Student: What surface does this nanobody cover on its target, a VapC family toxin from a type II toxin-antitoxin system in an unclassified Okeania?

The target sequence is: MSKFVVDANVAIKWVIPEIQTELVLSLLNNQDNLLLVPDFFFPEIGNILWKRVRRGEMNITQAQLSLDTLKSVDIKVFPSEPLIKSALDIAYRINQAVYDCVYLSLAINHQCLMVKSIQN

The starting nanobody is: QVQLQESGGGLVQAGGSLRLSCAASGQTSRIQIMGWFRQAPGKEREFVALIWKRNGGTYYADSVQGRFTISRDNAETTVYLQMNSLKPEDTAVYYCAANLGLNVLEIEGWDYWGQGTQVTVSS

This is the structural model for those sequences.
């Protein structure tokens, strides 16, 4: 059983058609994969969908359907509070946002890889 | 590969009921979502209903909400569409579809399709 921490920008690509990579799709298709996220993951998804609705790129019905579809995936949600001191230390050491470092802290805690989308 | 076979179509009077079945075979463990679409003469294929494999949740087109029910058997290889209070505008070829991913917003996201079953609702 392989474990992966998945950020919201990767998971959103499962439900909204954009540039896709084979790795992103393979995480979904392998039934033995355990997908891990911090508890603010779904609020992040909600905000991504809301921004698309606000920009007129989708309507609220489509956004709700996408959210329900993503919730159908077996994703294990972990409280972020126990990770915050480690995440802050990581953020200090590598000069990155604490939100991103919570994902990294979760991956370190579970001794697994983090899957992050390519940006720019 | 996944194969889908619909059955249960036919002729029915307005106000009547029909139950469609869709049997999935082959590599069915990779299916994330099963759904029903329909295509009336001269129209584009349109979404009717879906069911998410993992949690059994359902979603319906506005035109069929409250009249149609999508369900599945315990083995999750057969999906049903119970159609009640049928209207002449429900006349169409009904297609079963399987989605190996999570893109339900576009018809291109649905990977496998059955050959269709005709439903005709007479007035």
């Amino acid at each position: 059983m392989s474990k992966f921490v998945v950020d919201a920008n990767v998971a959103i690509k499962w439900v909204i058609p954009e540039i896709q990579t084979e790795l992103v799709l393979s995480l979904l298709n392998n039934q033995d994969n355990l997908l891990l996220v911090p508890d603010f993951f779904f609020p992040e998804i909600g905000n991504i969908l809301w921004k698309r609705v606000r920009r007129g790129e989708m309507n609220i019905t489509q956004a709700q359907l996408s959210l329900d579809t993503l919730k159908s995936v077996d994703i294990k949600v972990f409280p972020s509070e126990p990770l915050i001191k480690s995440a802050l230390d990581i953020a200090y050491r590598i000069n990155q946002a604490v939100y991103d470092c919570v994902y990294l802290s979760l991956a370190i805690n579970h001794q697994c890889l983090m899957v992050k989308s390519i940006q720019n | 590969q996944v194969q889908l076979q619909e059955s249960g179509g036919g002729l029915v009077q307005a106000g009547g009921s029909l139950r469609l079945s869709c049997a999935a075979s082959g590599q069915t463990s990779r299916i994330q979502i099963m759904g029903w679409f329909r295509q009336a003469p001269g129209k584009e294929r349109e979404f009717v209903a879906l069911i998410w494999k993992r949690n059994g949740g359902t979603y319906y087109a506005d035109s069929v909400q409250g009249r149609f029910t999508i369900s599945r058997d315990n083995a999750e290889t057969t999906v049903y569409l119970q159609m009640n209070s049928l209207k002449p505008e429900d006349t169409a070829v009904y297609y079963c579809a399987a989605n190996l991913g999570l893109n339900v917003l576009e018809i291109e996201g649905w990977d496998y399709w059955g050959q269709g079953t005709q439903v005709t609702v007479s007035s």

Tutor: It covers a largely helical patch. The structures and the effects on binding all come from computer modelling, not measurement. The binder's CDR2 loop lies against target Leu65, Asp68, Thr69 and Ser72. Its CDR3 loop shares Leu65 and Thr69, and also reaches target Trp14, Val15, Pro17, Leu28 and Gln62.

Student: What does the mutation L105A do in the binder's CDR3?

Tutor: Predicted affinity falls sharply. Binder Leu105 rests against target Gln62 and Leu65, and with alanine there the model finds no reliable binding pose. A lone methyl group is probably too short to keep that packing.

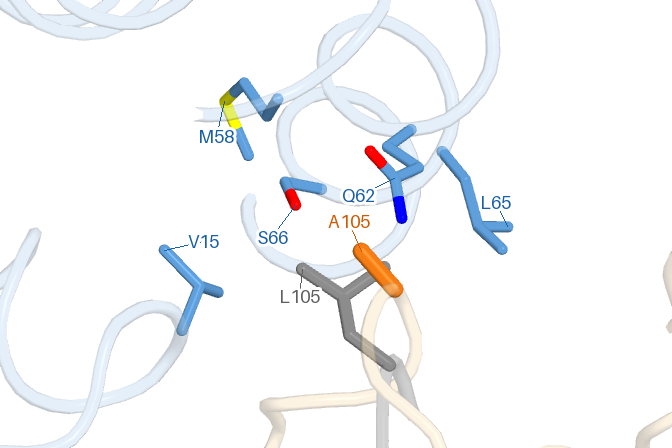
L105A is shown near target Gln62 and Leu65, with the old side chain in gray, the new one in orange and target residues in blue. The close-ups each come from a single predicted structure, whose polar contacts are dashed; the text counts only contacts that most of the models share.

Student: And N103I, in the same loop?

Tutor: Predicted binding is reduced. Binder Asn103 touches target Pro17, while isoleucine touches Val15 as well. Elsewhere, the backbone of binder Ser29 gains a hydrogen bond to target Gln31, and binder Glu106 loses its contact with Pro17. These changes don't clearly explain the drop, but they show that added contacts need not make a better design.

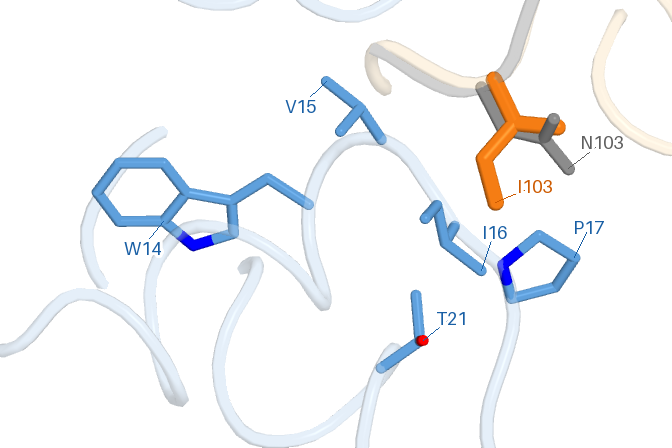
N103I is shown with target Trp14, Val15 and Pro17.

Student: What about N55W, in CDR2?

Tutor: Predicted affinity falls. Binder Asn55 sits against target Ser72, and the tryptophan mutant cannot be placed with confidence. A large ring may be a poor substitute for a small polar group at this spot.

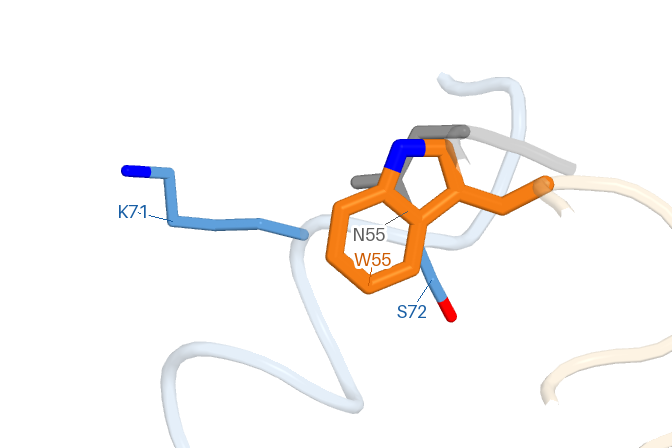
N55W appears beside target Lys71 and Ser72.

Student: Back in CDR3, how does L102T fare?

Tutor: Predicted binding is greatly reduced. Binder Leu102 nestles among target Trp14, Val15, Leu28 and Thr69, a mostly hydrophobic cluster. Threonine is shorter and carries a hydroxyl, so it probably fills that space poorly, and no dependable pose emerges.

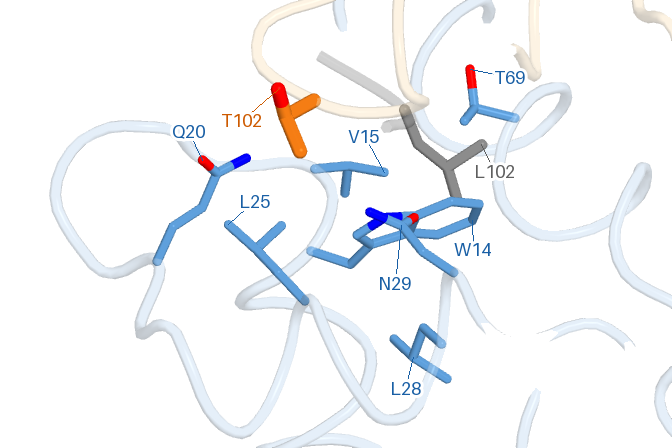
L102T is shown among target Trp14, Val15, Leu28 and Thr69.

Student: What if that side chain is larger and still hydrophobic, as in L102F?

Tutor: Predicted affinity again falls steeply, and leucine's packing gives way to an uncertain pose. Hydrophobicity alone seems insufficient: a flat, rigid ring may not fit where a branched leucine does.

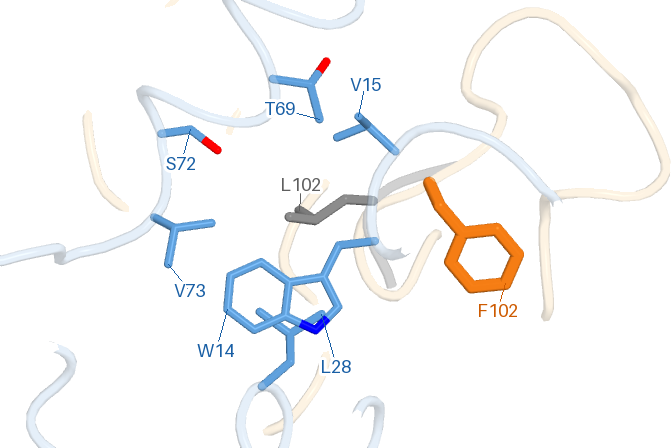
The L102F mutant is laid onto the earlier design's pose, near target Trp14, Val15, Leu28 and Thr69.

Student: What happens next door with G101F?

Tutor: There is a large fall in predicted affinity. Binder Gly101 has no consistent contact with the target, and the mutant has no reliable pose, so contacts don't explain it. Glycine may permit a backbone shape the loop needs, or there may be no room for a ring.

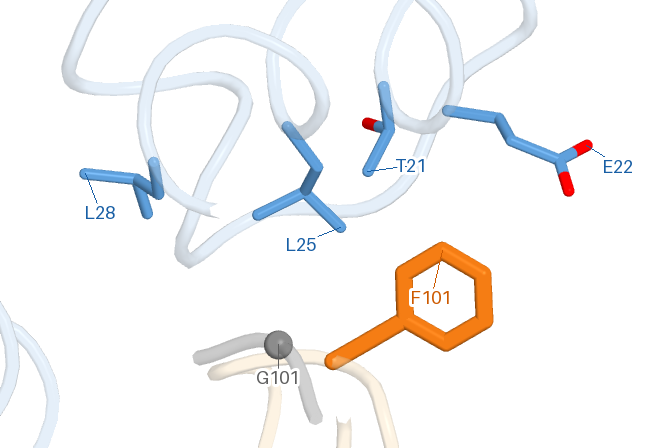
G101F is shown with target Thr21, Glu22, Leu25 and Leu28.

Student: And R30G, over in CDR1?

Tutor: Predicted binding is essentially unchanged. Binder Arg30 only grazes target Asn29, and glycine makes no lasting contact, so this side chain appears to contribute little. The mutation is not kept.

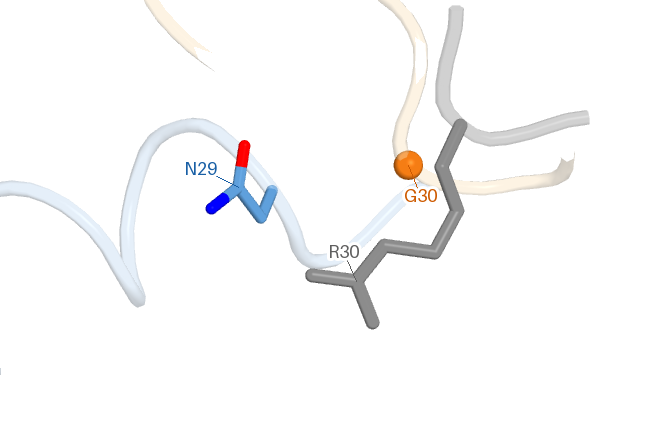
R30G appears near target Asn29.

Student: What does L102N do?

Tutor: It greatly reduces predicted binding, and the model cannot settle on a pose. Asparagine resembles leucine in outline, but its amide prefers water or hydrogen-bond partners, which the side chains of target Val15 and Leu28 cannot supply. That mismatch is a likely cause. The starting design is still the current lead.

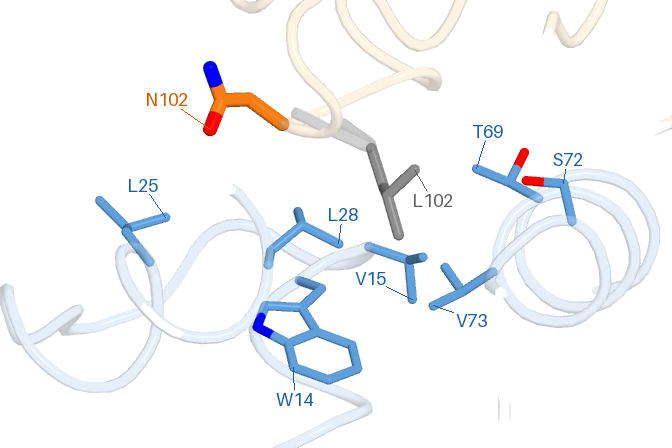
The L102N mutant is overlaid on the earlier design's pose, among target Trp14, Val15, Leu28 and Thr69.

Student: How about Y59W, in CDR2?

Tutor: Predicted binding is improved, and this mutant becomes the current lead. Binder Tyr59 touches only target Leu65, whereas tryptophan spreads across Gln64, Leu65 and Asp68. Its broader ring plausibly covers more of the helix face. Binder Arg54 also gains a hydrogen bond to the backbone of target Leu28, which may contribute.

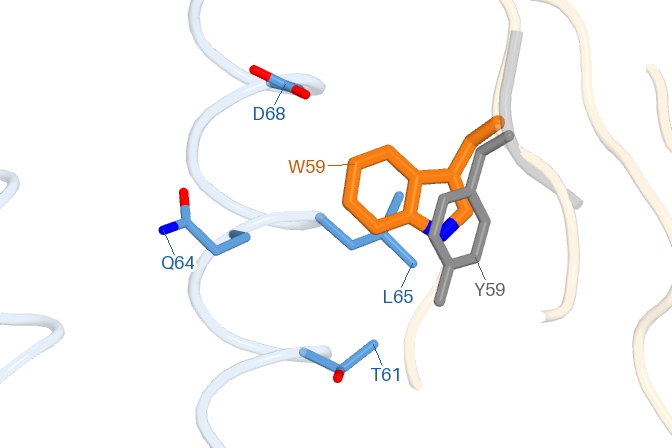
Y59W is shown with target Gln64, Leu65 and Asp68.

Student: With Y59W carried forward, what does V104H do in CDR3?

Tutor: Predicted affinity falls far below that of the current lead. Binder Val104 makes a hydrophobic contact with target Leu65, and histidine leaves the pose in doubt. Its larger, polar ring is probably hard to accommodate against the helix.

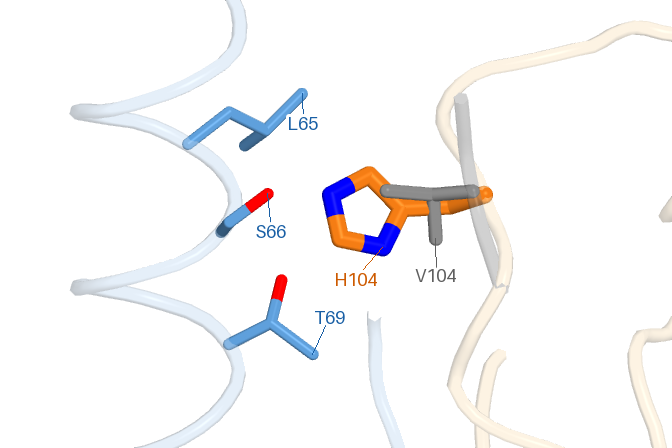
V104H appears beside target Leu65, Ser66 and Thr69.

Student: And N103M?

Tutor: Predicted binding is much reduced. The pose shifts, and in place of asparagine's contact with target Pro17, methionine meets target Leu23, Leu27, Leu113 and Val115, with a hydrogen bond between its backbone and that of target Lys116. Meanwhile binder Arg54 loses its hold on target Leu28 and Ser72, and binder Trp59 loses target Asp68. The new contacts apparently don't compensate for leaving the original arrangement.

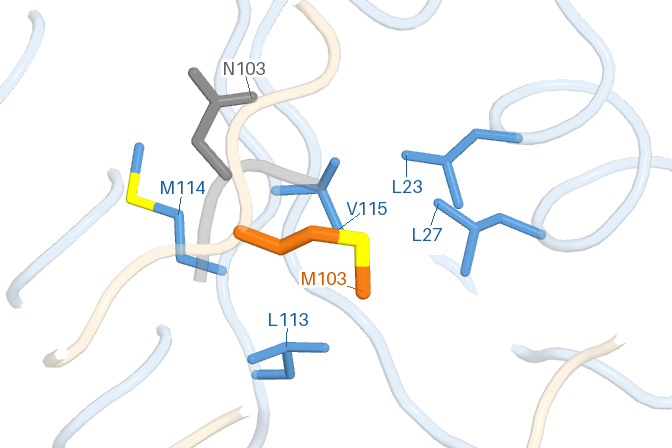
N103M is shown with the old binder laid onto the new pose, near target Leu23, Leu27, Leu113 and Val115.

Student: What comes of V104T?

Tutor: It leaves predicted binding about the same, so the current lead keeps valine. Threonine still touches target Leu65, although binder Leu105 loses its own contact with that residue. Threonine has nearly the shape of valine, so the contrast with histidine suggests that compactness matters more here than being strictly hydrophobic.

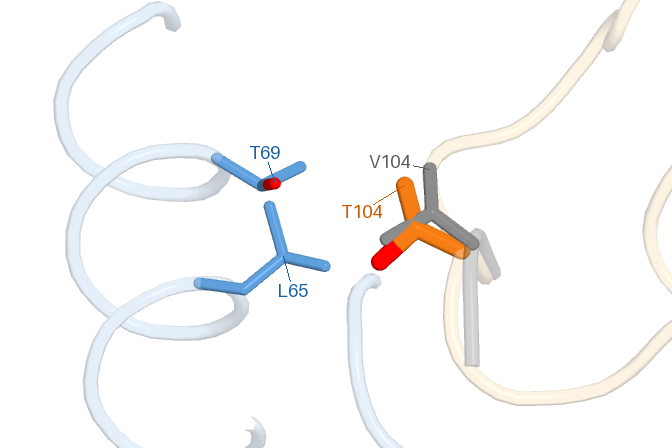
V104T is shown with target Leu65 and Thr69.

Student: What about I33T, in CDR1?

Tutor: Predicted affinity holds roughly steady, and the mutation is not adopted. Binder Ile33 just brushes target Thr69, and threonine has no persistent contact, so there seems to be little to lose.

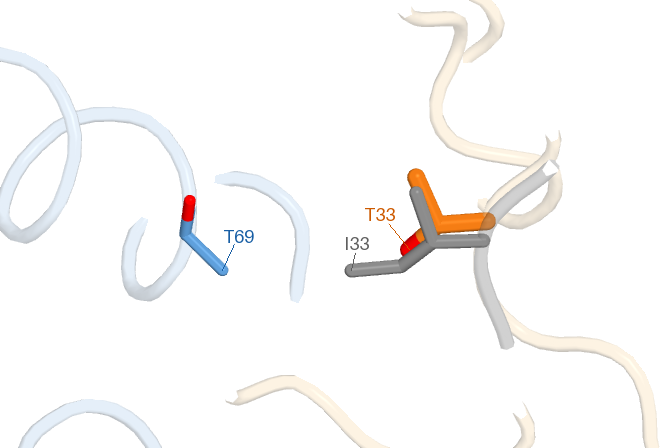
I33T appears near target Thr69.

Student: How does L102W compare with the current lead?

Tutor: Predicted affinity falls a long way, with no trustworthy pose. The double ring is probably too bulky for the space leucine occupies between target Trp14, Val15, Leu28 and Thr69. A side chain that helps at binder position 59 need not suit another site.

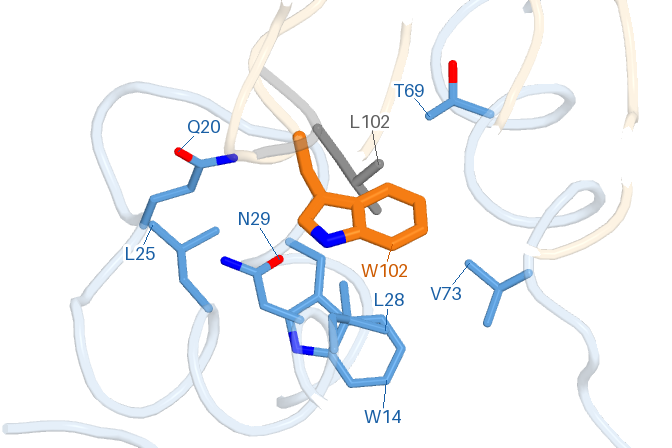
L102W is shown among target Trp14, Leu28, Thr69 and Val73.

Student: And W52Y, in CDR2?

Tutor: Predicted affinity rises, so W52Y joins Y59W in the current lead. Binder Trp52 lies against target Leu65, Asp68, Thr69 and Ser72 and hydrogen-bonds to Thr69. Tyrosine gives up Leu65, retains the rest and adds a hydrogen bond to the backbone of Thr69. A smaller ring tipped with a hydroxyl seems better matched to this polar stretch of helix.

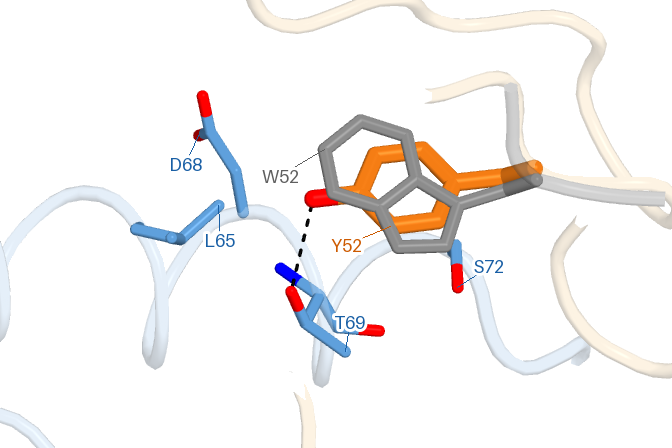
W52Y is shown with target Leu65, Asp68, Thr69 and Ser72.

Student: On that background, what does L102S do?

Tutor: Predicted binding is severely reduced, and the mutant has no convincing placement. Small, polar serine presumably leaves the hydrophobic space beside target Trp14, Val15 and Leu28 unfilled.

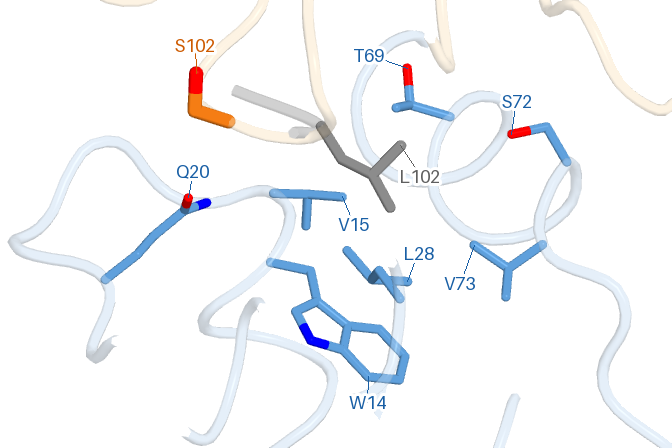
The L102S mutant is laid onto the earlier design's pose, beside target Trp14, Val15, Leu28 and Thr69.

Student: What about Q32R, in CDR1?

Tutor: Predicted binding is improved, and the current lead now carries Q32R too. Binder Gln32 only skims target Leu28 and Gln31, while the longer arginine presses against Leu28 and hydrogen-bonds to its backbone. Binder Arg54 gives up its own bond to that backbone and forms a salt bridge with target Asp74. Binder Leu102 also gains target Val73, while binder Glu106 loses target Pro17. The benefit may come from this wider rearrangement as well as from the new arginine's reach.

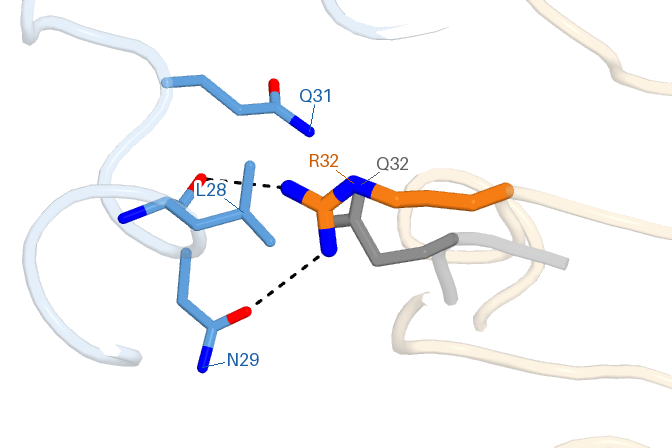
Q32R appears with target Leu28, Asn29 and Gln31.

Student: And how does L102S fare with Arg32 in place?

Tutor: Once more, predicted affinity falls sharply. In the current lead, binder Leu102 touches target Trp14, Val15, Leu28, Thr69 and Val73, and with serine no reliable pose remains. The new polar contacts elsewhere apparently cannot replace that packing, so leucine stays.

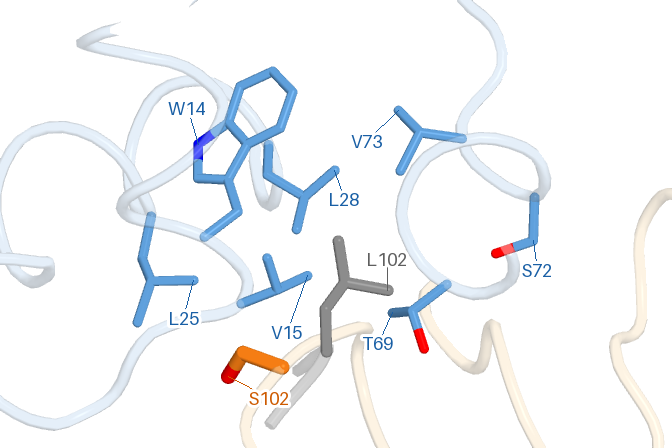
L102S is shown among target Trp14, Val15, Leu28, Thr69 and Val73.

Student: Which design comes out best overall?

Tutor: The one carrying Q32R, W52Y and Y59W. Its predicted binding is greatly improved over the start, and its interface is modelled with confidence.

Its sequence is: QVQLQESGGGLVQAGGSLRLSCAASGQTSRIRIMGWFRQAPGKEREFVALIYKRNGGTWYADSVQGRFTISRDNAETTVYLQMNSLKPEDTAVYYCAANLGLNVLEIEGWDYWGQGTQVTVSS

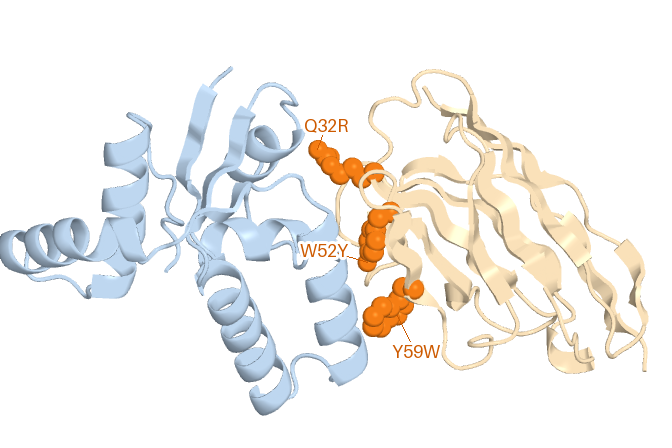
The whole final complex is shown with the target in pale blue, the binder in pale orange and the Q32R, W52Y and Y59W side chains as orange spheres.

Student: So what does this target want from a binder?

Tutor: The predictions favor a CDR3 that keeps its closely fitted aliphatic side chains. Binder Leu102 belongs in the cluster around target Trp14, Val15 and Leu28, where the smaller, polar and aromatic replacements tried all greatly reduce predicted binding. Beside target Leu65, they favor leucine's reach at binder position 105 and a compact valine or threonine at 104.

Around that core, they favor aromatic rings along the target helix: a broad tryptophan at binder position 59, and a tyrosine at 52 that hydrogen-bonds to target Thr69. They also favor arginine at binder position 32, reaching the backbone of target Leu28, with binder Arg54 paired to target Asp74. Binder positions 30 and 33 seem to matter little. The changes to avoid, on these predictions, are replacing Leu102, trimming Leu105 to alanine, putting bulky rings at binder positions 55, 101 or 104, and swapping Asn103 for a hydrophobic isoleucine or methionine.